Student: The target is the L,D-TPase catalytic domain-containing protein from an Anaerolineaceae bacterium.

Target sequence: MTEIEYHVQAIHLRFIQPEEFEPISPEVNPSDKRIDVSIALQTLTAYENDRVVLKTKVSTGIPDRRNIPGLISTNTPTGEFHVYSKMPSKHMGDGQLTSDLEAYKLPGVPWTTFFAPNGVAFHGTYWHDNFGMMMSHGCVNMRTEEAKWIFRWTTPVSAPEIWEQTGYGTLVIVK

Starting minibinder: GVELIEKDGWVTIKATIDPDEVEVVTKRLNKETNLSVVLKDGLLVIIQERLDGTVLSAHIINLN

All structures and effects on binding here are computed rather than measured. What does A58→D do in the binder?

Tutor: It is predicted to weaken binding. A58, in strand 6, rests against target V8 and forms backbone hydrogen bonds with target H12 and R14. With aspartate, no reliable binding arrangement emerges, perhaps because a charge fits poorly beside valine. Alanine stays.

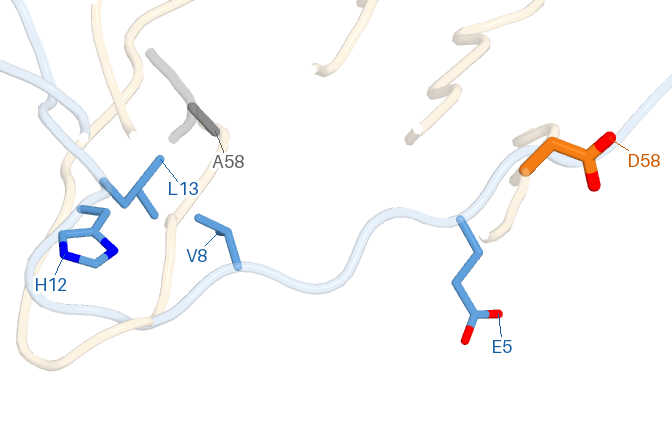
A58→D near target E5, V8, H12 and L13, with the old side chain gray, the new one orange and target residues blue. These views use one predicted model apiece and draw its polar contacts as dashes; the text follows the consensus of the predictions, so the two can differ.

Student: What about E6→R, A15→L and S57→F together?

Tutor: This candidate is predicted to bind better and becomes the best design so far. In strand 6, serine only brushes the target, whereas F57 lies against target H12, S89, K90 and G108, plausibly filling spare space. Binder position 15 keeps its backbone bond to target I4 but shifts its packing from I4 to Y6. Position 6 still just grazes target A10. No single substitution can take the credit.

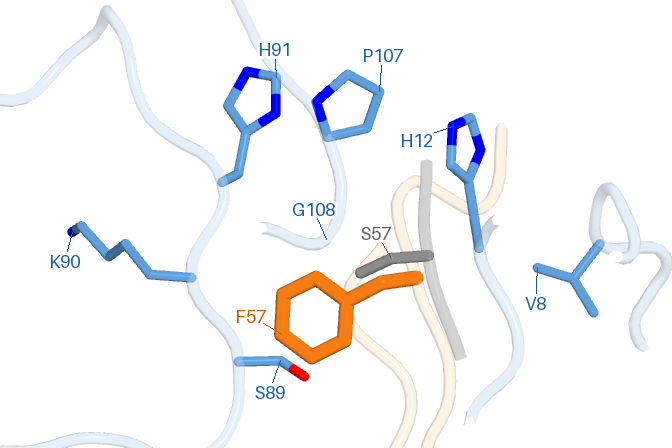
S57→F with target V8, H12, S89, K90, H91, P107 and G108.

Student: And V11→K, I61→F and L63→I?

Tutor: They are strongly disfavored by the calculation and dropped. Binder V11 contacts target A10 and L13, I61 meets target I16, P18, F21 and P160, and L63 skims P18. The candidate cannot be placed confidently. Lysine may bring charge into a nonpolar patch, or phenylalanine may crowd its neighbors.

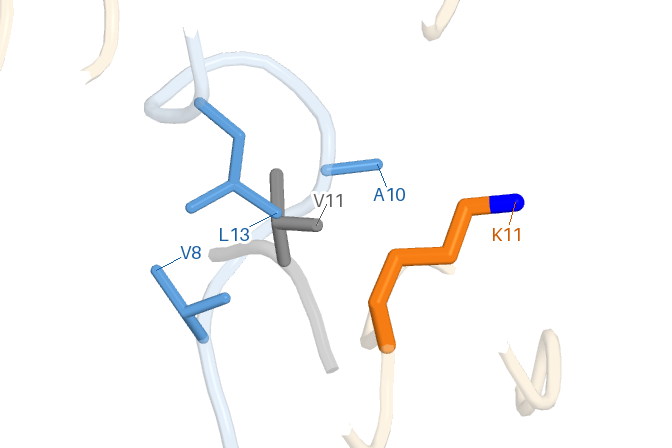
V11→K with target V8, A10 and L13.

Student: How does I46→R fare?

Tutor: It comes out ahead in the prediction and is kept. In the best design so far, this strand 5 isoleucine has no lasting target contact. Arginine lies against target W163 and hydrogen-bonds to the backbone of target P160, E161 and I162. Its length and hydrogen-bond donors seem to suit that loop.

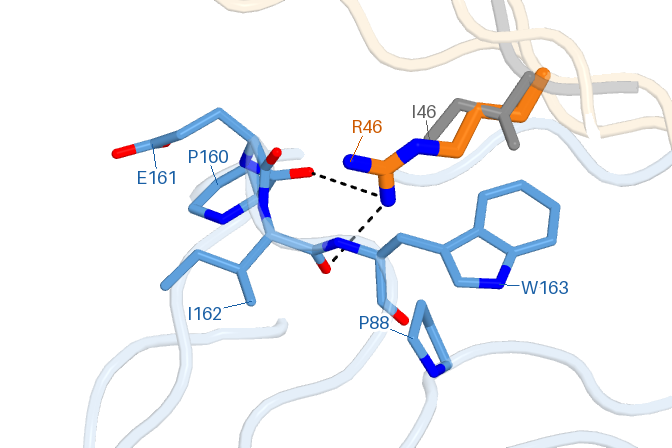
I46→R with target P88, P160, E161, I162 and W163.

Student: What follows from P19→E, V22→D and I60→M?

Tutor: Together they are predicted to strengthen binding, and all carry forward. Where the loop proline hardly reaches target M1, glutamate hydrogen-bonds to both M1 and T2. Binder position 22 has no steady contact either way. M60, like isoleucine, sits against target L13 and F15 and pairs with the backbone of R14 and I16. The new bonds may explain the gain, but their effect is not isolated.

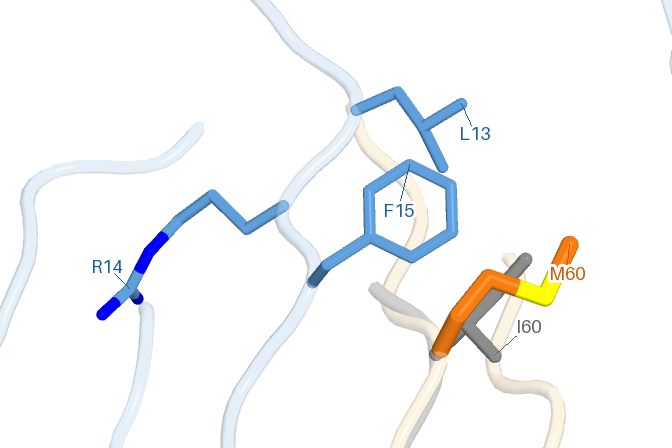
I60→M with target L13, R14 and F15.

Student: What about E49→F?

Tutor: It is predicted to bind far worse, so glutamate stays. E49, in strand 5, only grazes target Y6, yet phenylalanine leaves no dependable complex. That faint contact does not explain the loss.

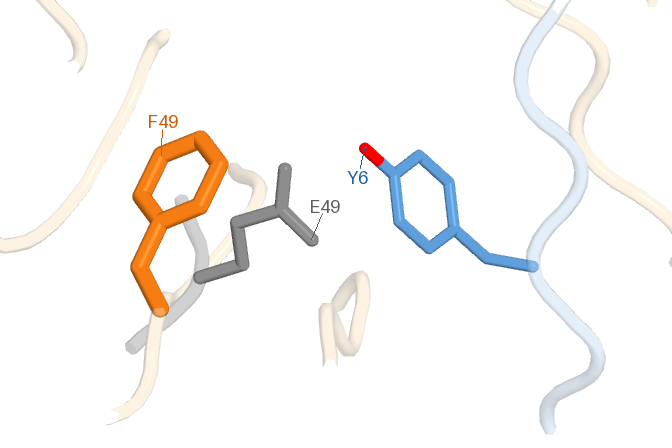
E49→F with target Y6.

Student: And R6→N, L15→K and R50→I?

Tutor: This candidate is much less likely to bind, by the model, and is discarded with its placement uncertain. Beforehand, binder R6 skims target F15, R50 has no stable partner, and L15 pairs with the backbone of target I4. Lysine might disturb the nonpolar surroundings of that pairing, though the other substitutions could contribute.

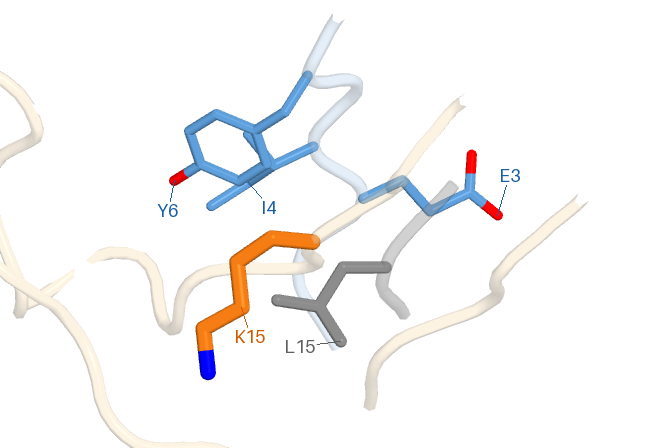
L15→K with target E3, I4 and Y6.

Student: How about L15→Y, V55→R and I61→Y?

Tutor: They come out far behind in the prediction and are not kept. Binder L15 pairs with target I4, loop residue V55 touches target Y6, H7 and V8, and I61 touches target I16. All three replacements are larger and more polar, which may be why no convincing complex forms.

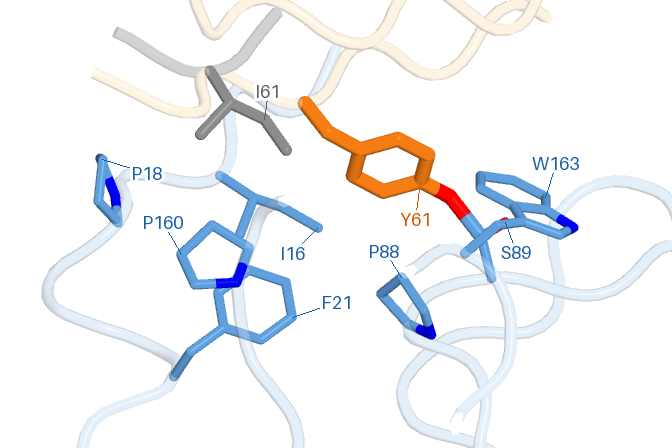
I61→Y with target residues including I16, P18, F21 and P160.

Student: What do I17→E, N34→Q and M60→K do?

Tutor: They are predicted to weaken binding greatly and are dropped. Binder I17 pairs with target T2, N34 meets target W163, and M60 covers target L13 and F15. The candidate has no trustworthy placement. Charge on that hydrophobic pair is one possible cause.

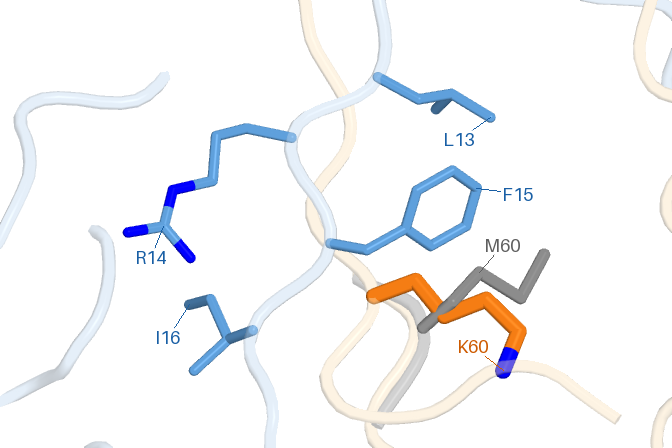
M60→K with target L13, R14, F15 and I16.

Student: And E32→L?

Tutor: It is disfavored by the calculation, so E32 remains. Either residue in this binder loop just brushes target H91, leaving the result unexplained.

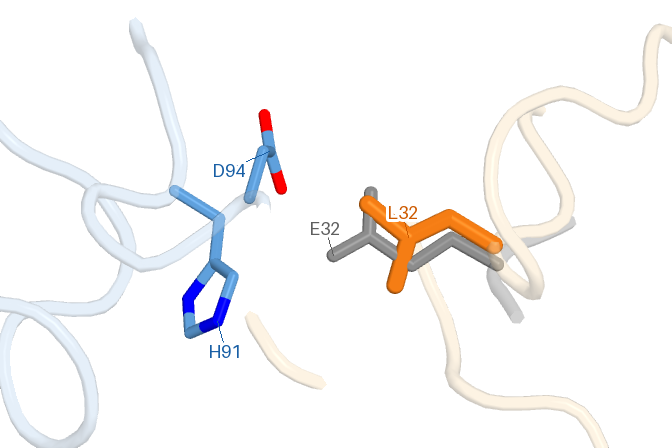
E32→L with target H91 and D94.

Student: What happens with L56→E?

Tutor: Predicted binding is far worse, and leucine stays. L56, in strand 6, leans on target H91, while the glutamate candidate finds no reliable position. Leucine probably offers the ring a nonpolar surface that a carboxylate cannot replace.

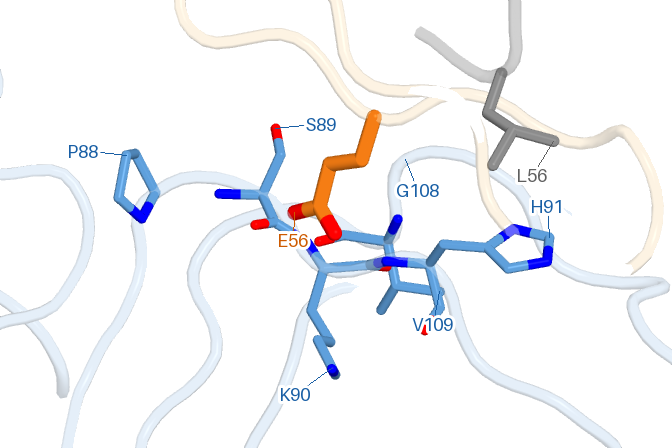
L56→E with target P88, S89, K90, H91, G108 and V109.

Student: And its neighbor, with F57→H?

Tutor: That comes out behind in the prediction, so F57 is retained. Both rings contact target H12, S89, G108 and W163. Histidine adds packing with target K90 and H91 and hydrogen bonds to S89 and the H91 backbone, but binder H59 loses its own bond to S89. The added bonds may not repay that loss and the cost of burying a more polar ring.

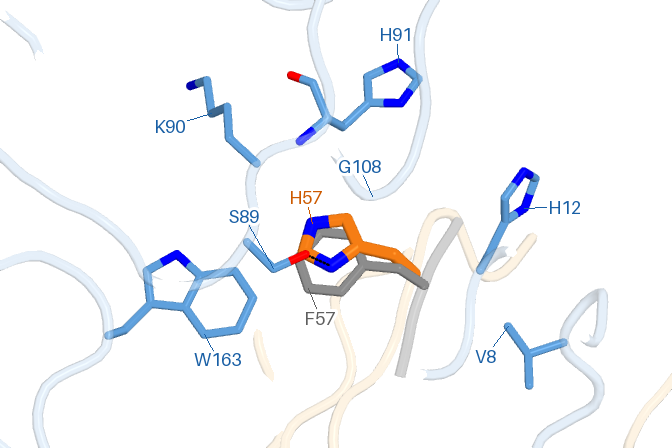
F57→H with target V8, H12, S89, K90, H91, G108 and W163.

Student: What about E49→F, R50→L and L56→I?

Tutor: The calculation strongly disfavors them, and none is kept. Neither F49 nor L50 holds a target contact, and the packing of binder position 56 moves from target H91 to P107. Since E49→F alone also does badly, that shift need not be responsible.

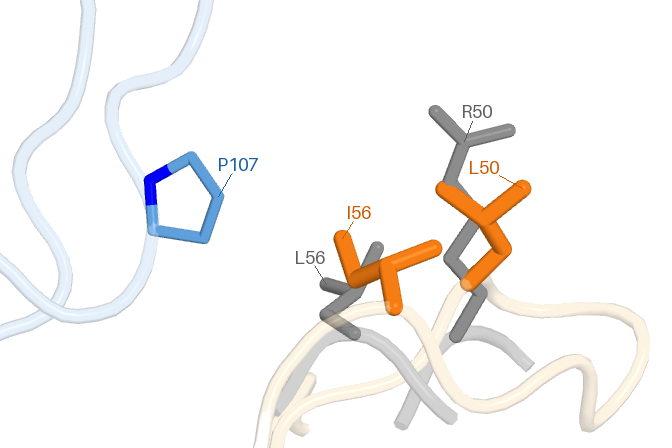
L56→I and R50→L with target P107.

Student: How does I13→A do?

Tutor: It is much less likely to bind, by the model, and is rejected. I13, in strand 2, pairs with the backbone of target Y6 and presses against target V8. Alanine could make the same backbone bond yet yields no credible complex, suggesting that side-chain bulk supports the interface or the binder's fold.

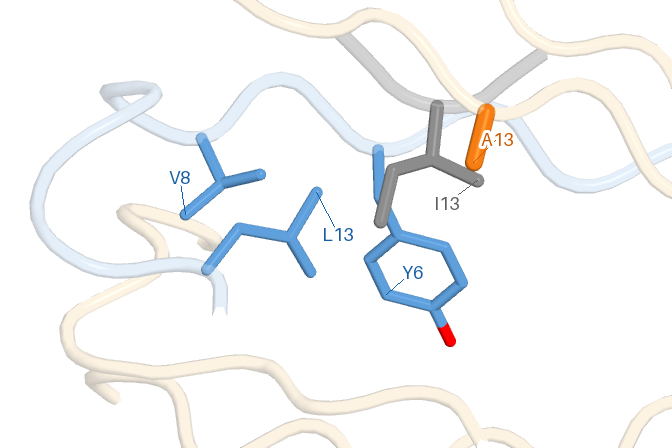
I13→A with target Y6, V8 and L13.

Student: And L4→F?

Tutor: It is favored by the calculation and joins the best design so far. L4, in strand 1, touches target F15, whereas phenylalanine has no persistent target contact. Elsewhere, binder F57, H59 and I61 gain contacts with target P107, R14 and P160, respectively, while H59 loses packing against target S89. The benefit may be indirect.

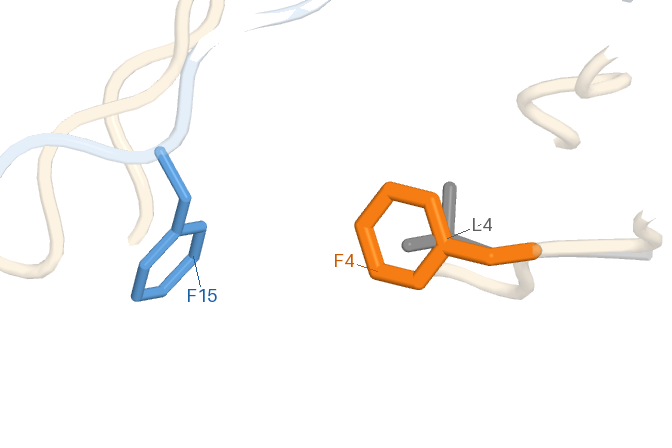
L4→F with target F15.

Student: What of L43→Y, R46→N and E49→H?

Tutor: They fall far behind in the prediction and are dropped. Binder position 43 still has no steady contact, and H49 now rests on target Y6. N46 keeps touching target W163 but lacks arginine's bonds to the backbone of P160 and E161. Its shorter reach is a plausible cause, though not isolated here.

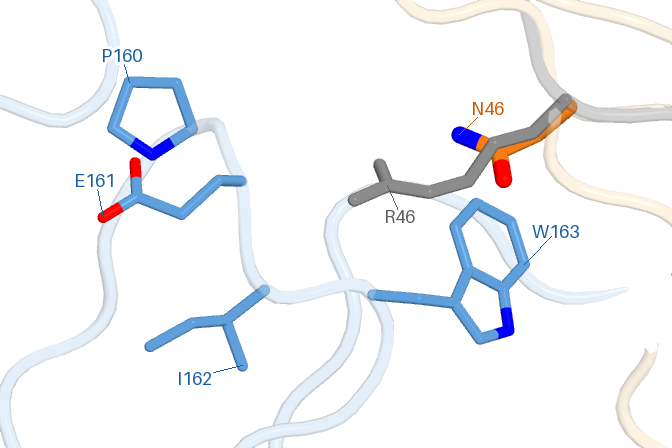
R46→N with target P160, E161, I162 and W163.

Student: And T12→I, L35→P and F57→M?

Tutor: This candidate is predicted to bind far worse and is set aside. Isoleucine loses threonine's hydrogen bond to target H7. Proline loses leucine's contact with target W163 and may distort strand 4. Of phenylalanine's many target partners, methionine keeps only G108. Any of these could matter.

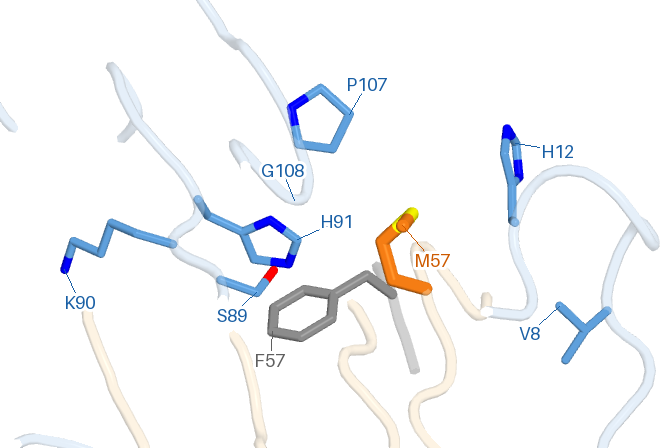
F57→M with target V8, H12, S89, K90, H91, P107 and G108.

Student: How about T12→Q, T16→H and M60→Q?

Tutor: They are predicted to weaken binding sharply and are not adopted. Binder T12 hydrogen-bonds to target H7, T16 touches target M1, and M60 covers target L13 and F15. The candidate has no clear docking arrangement. Glutamine, like lysine, may be too polar for position 60, although neither appears alone.

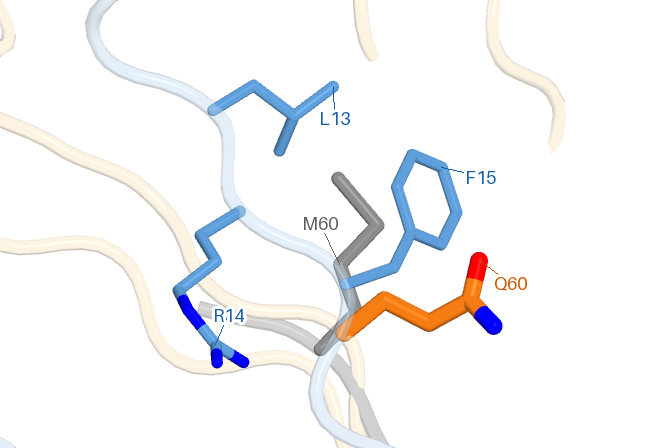
M60→Q with target L13, R14 and F15.

Student: Which design is best overall?

Tutor: The one carrying L4→F, E6→R, A15→L, P19→E, V22→D, I46→R, S57→F and I60→M. It is predicted to bind far better than the start, with a confidently modelled interface.

Final sequence: GVEFIRKDGWVTIKLTIDEDEDEVVTKRLNKETNLSVVLKDGLLVRIQERLDGTVLFAHMINLN

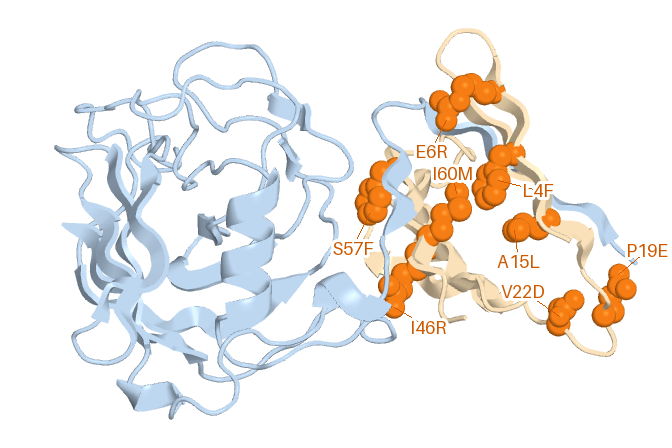
The final complex, with the target pale blue, the binder pale orange and side chains that differ from the start as orange spheres.

Student: So what does this target want from a binder?

Tutor: The predictions favor backbone pairing along two binder strands: strand 2 with target T2 through V8, and strand 6 with target H12 through I16. Single substitutions support a bulky nonpolar residue at binder position 13, leucine over glutamate at 56, phenylalanine over histidine at 57, and alanine over aspartate at 58. They also favor a long hydrogen-bond donor, arginine, at 46, reaching the target loop beside W163.

Grouped substitutions suggest, less firmly, nonpolar side chains at binder positions 11, 15, 55, 60 and 61, and glutamate at 19 near the target's N-terminus. The predictions argue against putting charge into the nonpolar contacts, shrinking binder I13, or replacing binder E32 with leucine or E49 with phenylalanine, even though those glutamates scarcely meet the target.